The target is the PurS subunit of phosphoribosylformylglycinamidine synthase from Deferribacterales: MKAIVTVKLKDVVLDPQGQAVLGSLSKLGYDFVKDVRVGKVIEIEFDKVRKYDDKIKELTEKLLVNPIIEEYTINYVSEK

The starting design is a 75-residue minibinder: SARRRAYRLMFRLAGRFYEEAKRNGTVSIPSVNRALREMRDFLQGEGFSVLEQNAFLDEFPIASVIAMRQGIADN

Predicted complex (target, then binder):
């Protein structure tokens, strides 16, 4: 079974990676681009156990996401 | 070297997050944005390529979250 964790900065948090990309795009002539924001996708493969959704959420909040500055979603994929 | 200076700044900013988290139980968004601007401005001022800047900026959130969580725990 797989969990797909999508992590994004909260809208009010500065994104220097996105700003660096945006600056390069402007220099390359892509001035129509208004903003770039960079996030990450973390794929977790695991054996299905009791309360796996609670456990995956717990490890995500402990290790993968800073809840002060980030938001996340988790989508589960069953592979048969 | 510029890399050594970038790491020194990263640890200094993480330390600021630790102290604020220890004092207040959290770190404010304005404090986070100030630190991110300092890191961005330093990396741009040193002339790192976009790819090099992004490599450091991948590391800084890790140091930051560790420092914030430890400060919260010590609150």

The site comprises a target loop running from Val12 to Asp15, the helix beginning at Pro16, and a second stretch around Asn66, Ile68 and Ile69. The binder's second helix lies along the first loop, where its Asn33 hydrogen-bonds to the backbone, and its third helix reaches from target Gln17 and Ala20 across to the second stretch. All structures here are computed, and effects on binding are read from the scoring of those models, with nothing measured. Each trial makes one substitution in the incumbent, the best design so far.

The first trial, L57F, replaces a third-helix leucine that rests against target Pro16 and Gln17. Predicted binding is weaker. The variant has no reliable docked pose, so its contacts are unknown; the larger ring may be hard to accommodate in this setting.

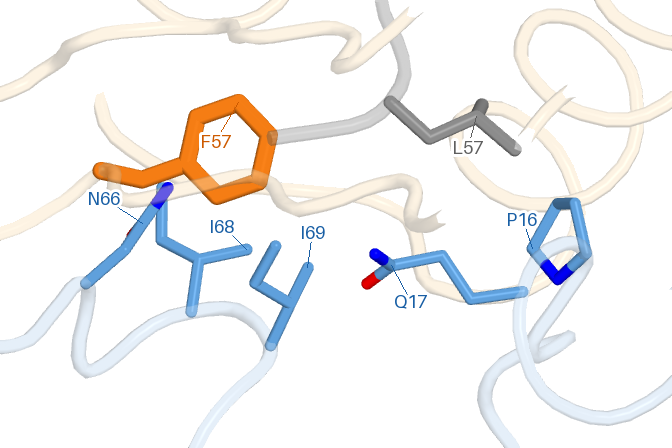
L57F laid onto the incumbent's pose near target Pro16, Gln17 and Ile69, with the old side chain gray, the new one orange and target residues blue. Here and below, any dashes link polar atoms that lie close in one sampled model; some don't hold up in repeat predictions, and the text doesn't count them.

Q53W changes a glutamine, one helical turn earlier, that only grazes target Ala20. Predicted binding is essentially unchanged. The indole covers Pro16 and Ala20, while target Gln17 trades its hydrogen bond with binder Asp58 for one with Asn54. The added surface brings no evident net gain, and the glutamine stays.

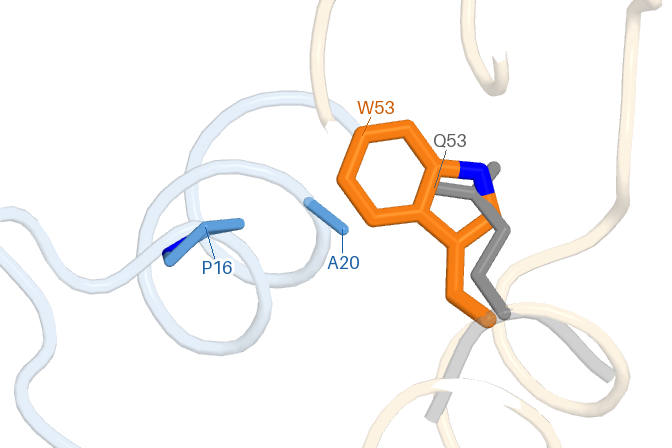
Q53W beside target Pro16 and Ala20.

L57Y returns to the leucine on target Pro16 and Gln17. The substitution is expected to reduce affinity, and the complex cannot be modelled with confidence. Like phenylalanine, tyrosine may be an awkward fit in the starting design, and its hydroxyl would also need water or a polar partner.

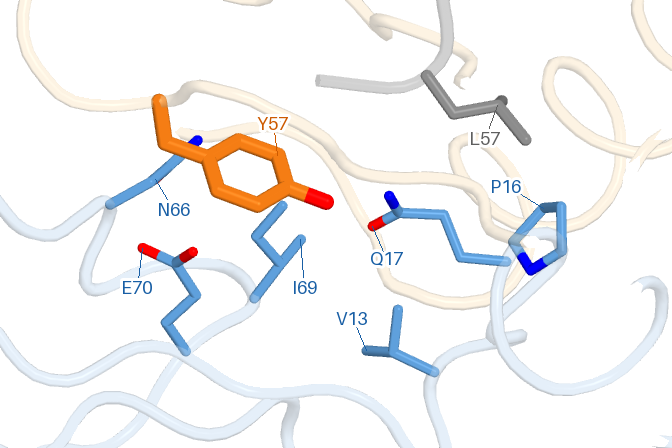
L57Y superimposed on the incumbent's pose, near target Pro16, Gln17, Asn66 and Ile69.

In the second helix, L36N alters a leucine in contact with target Leu14 and Pro16. This variant is inferior by the score and has no dependable pose. A shorter, polar amide is probably a poor match for those two hydrocarbon side chains.

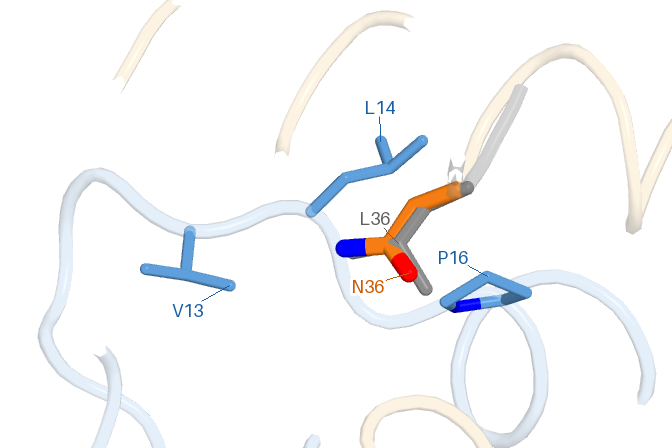
L36N laid onto the incumbent's pose beside target Val13, Leu14 and Pro16.

V27L lengthens a binder loop residue that lies just within reach of target Ile68. It is predicted to impair binding. No convincing pose emerges, so contacts cannot explain the loss.

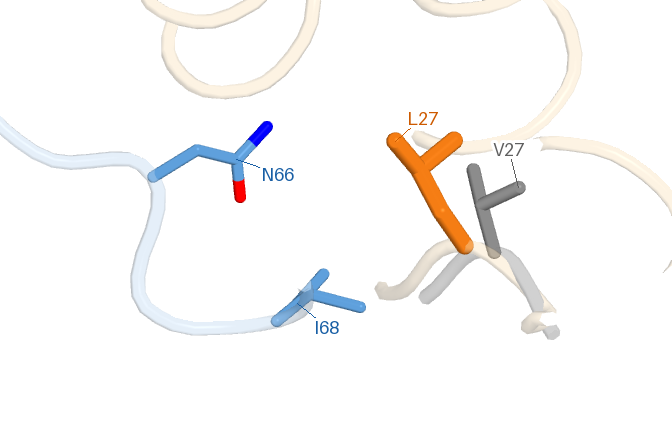
V27L with target Asn66 and Ile68.

A63V enlarges a third-helix alanine that has no consistent contact with the target. Predicted binding is reduced, and the docking becomes uncertain. Any effect is presumably indirect: valine is less suited to a helix than alanine and could crowd the binder's own fold.

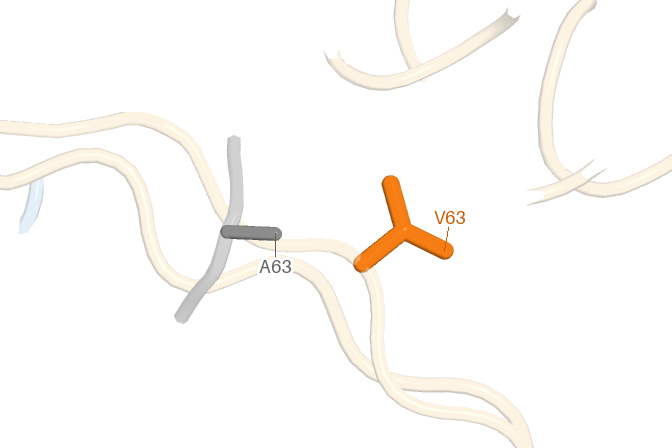
A63V placed on the incumbent's pose, with no target residue near enough to draw.

N54L replaces a third-helix asparagine that lies against target Gln17 and hydrogen-bonds to it through the backbone. The substitution is expected to enhance affinity, and the variant becomes the incumbent. Leucine preserves both interactions and also reaches target Val21. Nearby, binder Val50 meets Ser24 and Gln53 settles on Ala20, although binder Ile29 and Arg40 lose their packing against Val13 and Pro16, respectively. The likely gain is better nonpolar cover of the target helix, with the hydrogen bond surviving because it does not use the binder side chain.

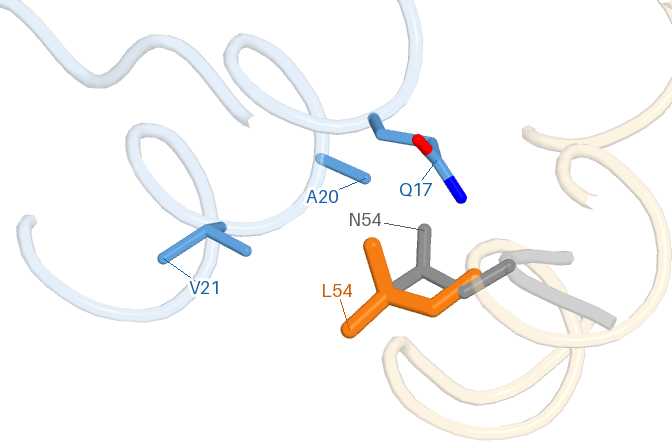
N54L against target Gln17, Ala20 and Val21.

T26L changes a binder loop threonine that merely brushes target Ile68. Predicted binding is much weaker, with no trustworthy pose. So marginal a contact does not account for the loss; the threonine may help shape the loop leading into the second helix.

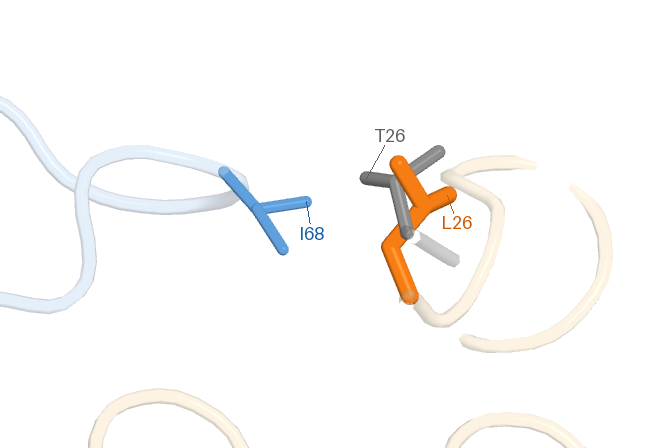
T26L near target Ile68.

L54P replaces the newly installed leucine, which touches target Gln17 and Val21. Predicted binding is sharply reduced, and no credible complex is obtained. Proline lacks the amide hydrogen needed within a helix, so it probably distorts this segment as well as giving up leucine's reach.

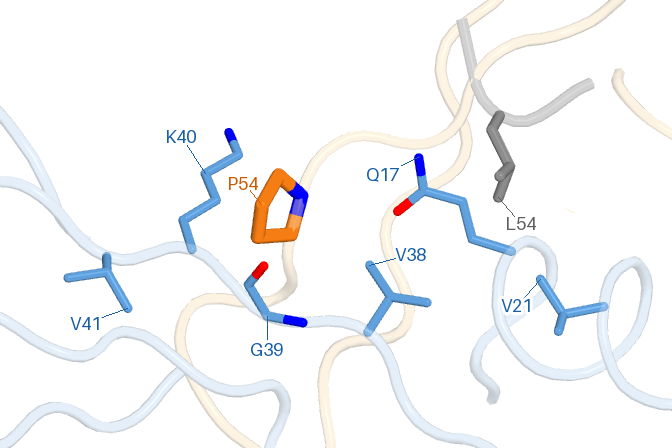
L54P laid onto the incumbent's pose, with target Gln17, Val21 and Val38 through Val41.

L57F is now made alongside Leu54, again replacing the leucine on target Pro16 and Gln17. This time predicted binding is stronger, and N54L/L57F becomes the incumbent. The ring contacts the same two residues, and binder Ile29 regains target Val13. An aromatic face suits a proline ring, and Leu54, one turn away, may seat the helix so that phenylalanine fits. The two L57F trials differ only at position 54, showing how a neighbor can reverse a substitution's predicted effect.

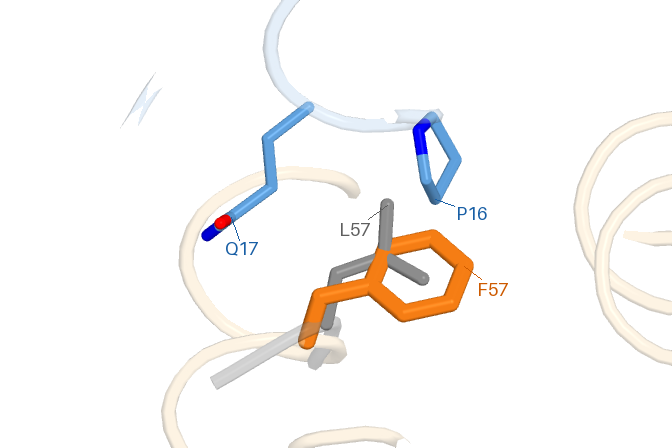
L57F against target Pro16 and Gln17.

F57V exchanges that ring on target Pro16 and Gln17 for a small, branched side chain. It is predicted to impair binding severely, and the pose is no longer well defined. Valine is probably too short to fill the space that leucine or phenylalanine occupies.

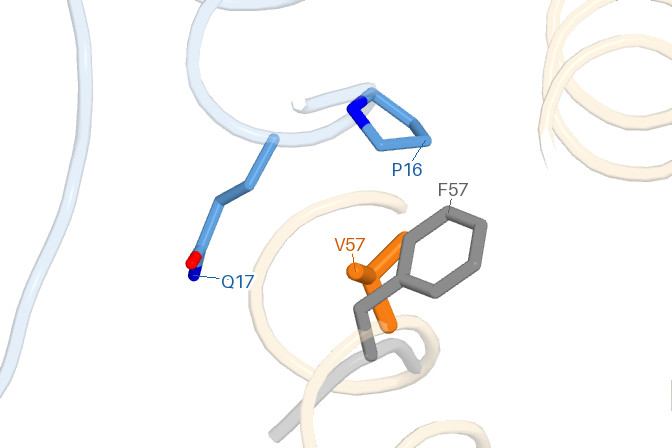
F57V beside target Pro16 and Gln17.

P61Y replaces a third-helix proline that makes no lasting contact with the target. Predicted binding is greatly improved, and N54L/L57F/P61Y takes over as the incumbent. Tyrosine reaches target Leu9 and Ile69; binder Arg40 again packs against Pro16, while Ile29 slips off Val13. The ring plausibly covers a hydrophobic patch previously left unused. Removing proline may also regularize the helix, and this trial cannot separate the two effects.

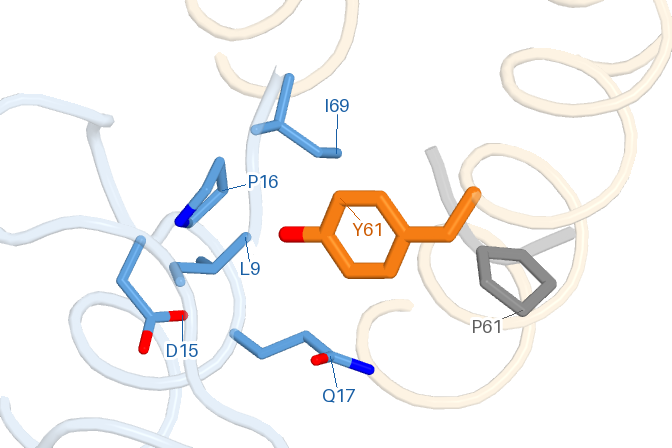
P61Y among target Leu9, Asp15, Pro16, Gln17 and Ile69.

L36I substitutes an isomer for the leucine on target Leu14 and Pro16. The variant is inferior by the score. Isoleucine touches both residues, but binder Tyr61 loses target Ile69. With asparagine also disfavored, the position seems to need leucine's shape as well as its hydrophobicity.

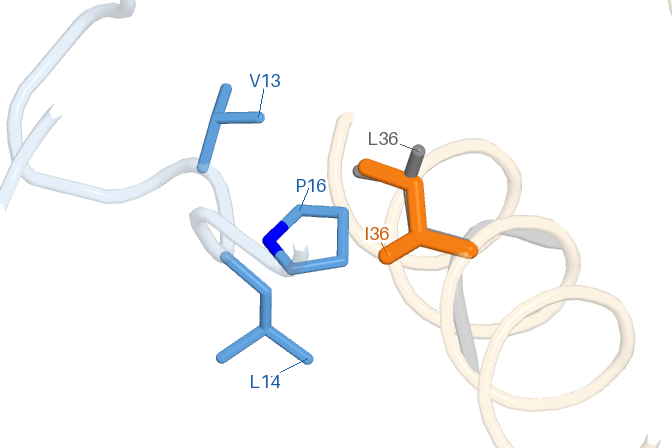
L36I with target Val13, Leu14 and Pro16.

D58E lengthens the third-helix aspartate that hydrogen-bonds to target Gln17. Predicted binding stays about the same, and the aspartate is retained. Glutamate keeps the bond and adds a salt bridge to target Lys40, while binder Tyr61 loses Ile69. The changes may offset each other, or the ion pair may be worth little against competing water.

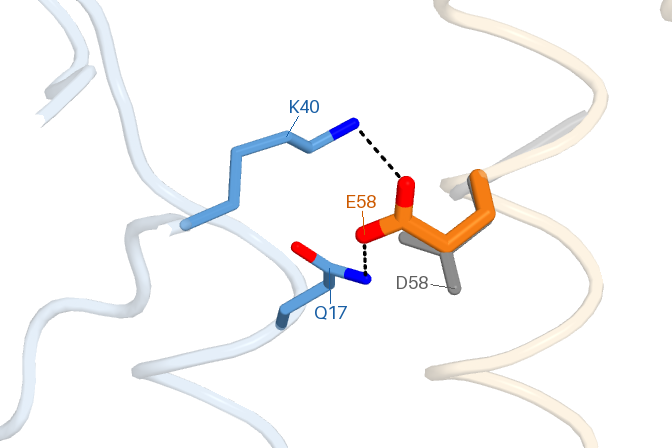
D58E with target Gln17 and Lys40.

Y61E puts a carboxylate in place of the ring that contacts target Leu9 and Ile69. The substitution is expected to reduce affinity. Glutamate pairs with target Lys40 but also lies near the like charge of target Glu70, and binder Ile29 recovers Val13. Lost hydrophobic cover and repulsion probably outweigh the salt bridge. Since glutamate also suits a helix, the comparison suggests that tyrosine contributes more than the absence of proline.

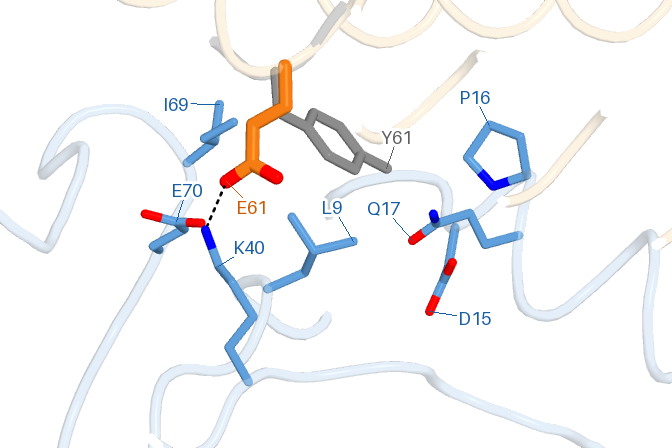
Y61E among target Leu9, Lys40, Ile69 and Glu70.

M68I changes a methionine, late in the third helix, that leans on target Ile68. Predicted binding is weaker. That contact persists, so the cause is not obvious; branching close to the backbone may make the fit less snug.

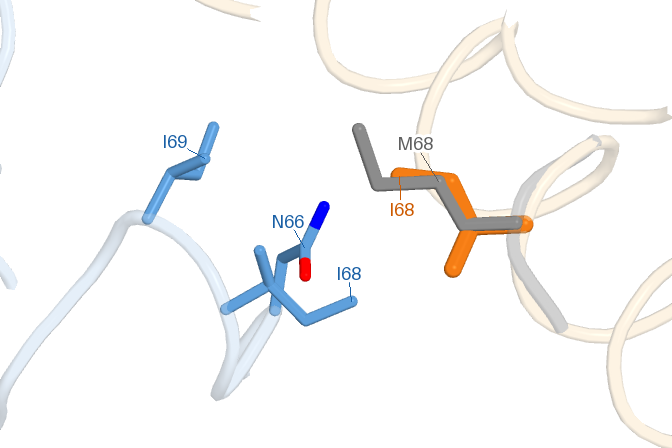
M68I beside target Asn66, Ile68 and Ile69.

M68L moves the branch one carbon farther out, again replacing the methionine on target Ile68. This variant, too, is inferior by the score, although leucine keeps the contact and binder Val27 joins it. Both results suggest that methionine's long, flexible, unbranched chain conforms better to this surface.

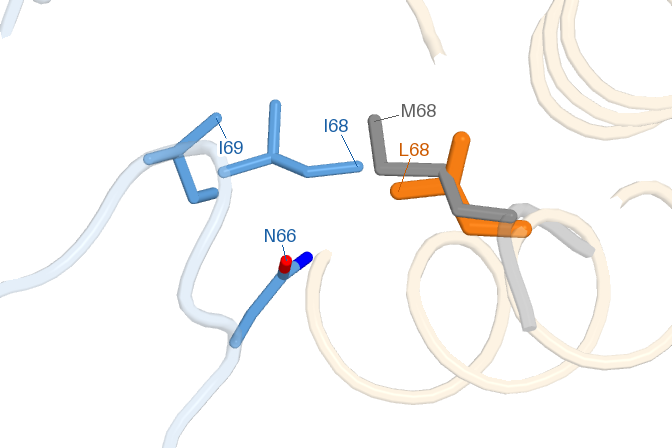
M68L beside target Asn66, Ile68 and Ile69.

N33Q adds a methylene to the second-helix asparagine that hydrogen-bonds to the backbone of target Val12 and Leu14. It is predicted to impair binding. Glutamine keeps those bonds and packs against Val13 and Leu14, but binder Ile29, Arg37 and Tyr61 lose target Val12, Leu14 and Ile69, respectively. The longer side chain may satisfy the same partners only by nudging the helix away.

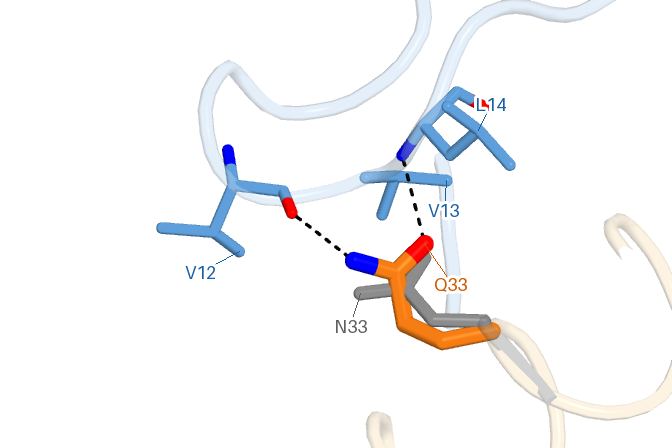
N33Q along target Val12, Val13 and Leu14.

The best design overall is N54L/L57F/P61Y, with a confidently modelled interface and predicted binding far stronger than that of the starting design: SARRRAYRLMFRLAGRFYEEAKRNGTVSIPSVNRALREMRDFLQGEGFSVLEQLAFFDEFYIASVIAMRQGIADN

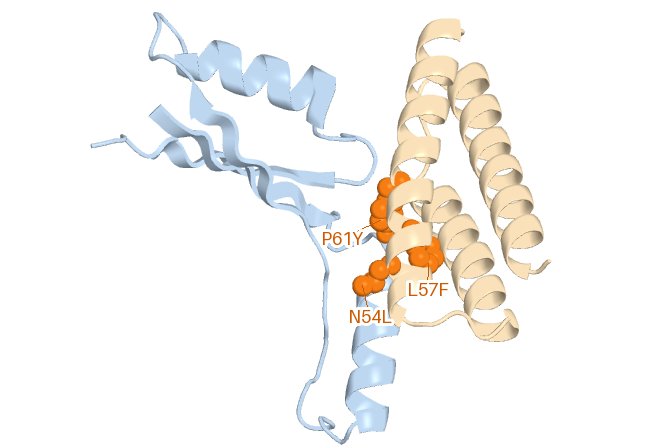
The final complex, with the target pale blue, the binder pale orange and the substituted side chains as orange spheres.

For this target, the predictions favor a row of large hydrophobic side chains on the binder's third helix: Leu54 against target Gln17 and Val21, Phe57 against Pro16 and Gln17, and Tyr61 against Leu9 and Ile69. Phenylalanine is preferred at 57 only once Leu54 is present. Elsewhere they favor exact shapes, with leucine at 36 over target Leu14 and Pro16, methionine at 68 against target Ile68, and the short amide of Asn33 on the loop backbone. Either acid serves at 58 to bond with Gln17. Binder Arg40 and Arg69 also supply hydrogen bonds, to target Gln19 and to the backbone of target Lys62 and Val65, but their contributions are untested.

The predictions disfavor proline at binder positions 54 and 61, valine at 57, polar or charged replacements at 36 and 61, branched residues at 68, and added bulk at 26, 27 and 63. Neither a larger ring at 53 nor a salt bridge to target Lys40 yields a predicted gain, so a new contact is best judged together with whatever it displaces.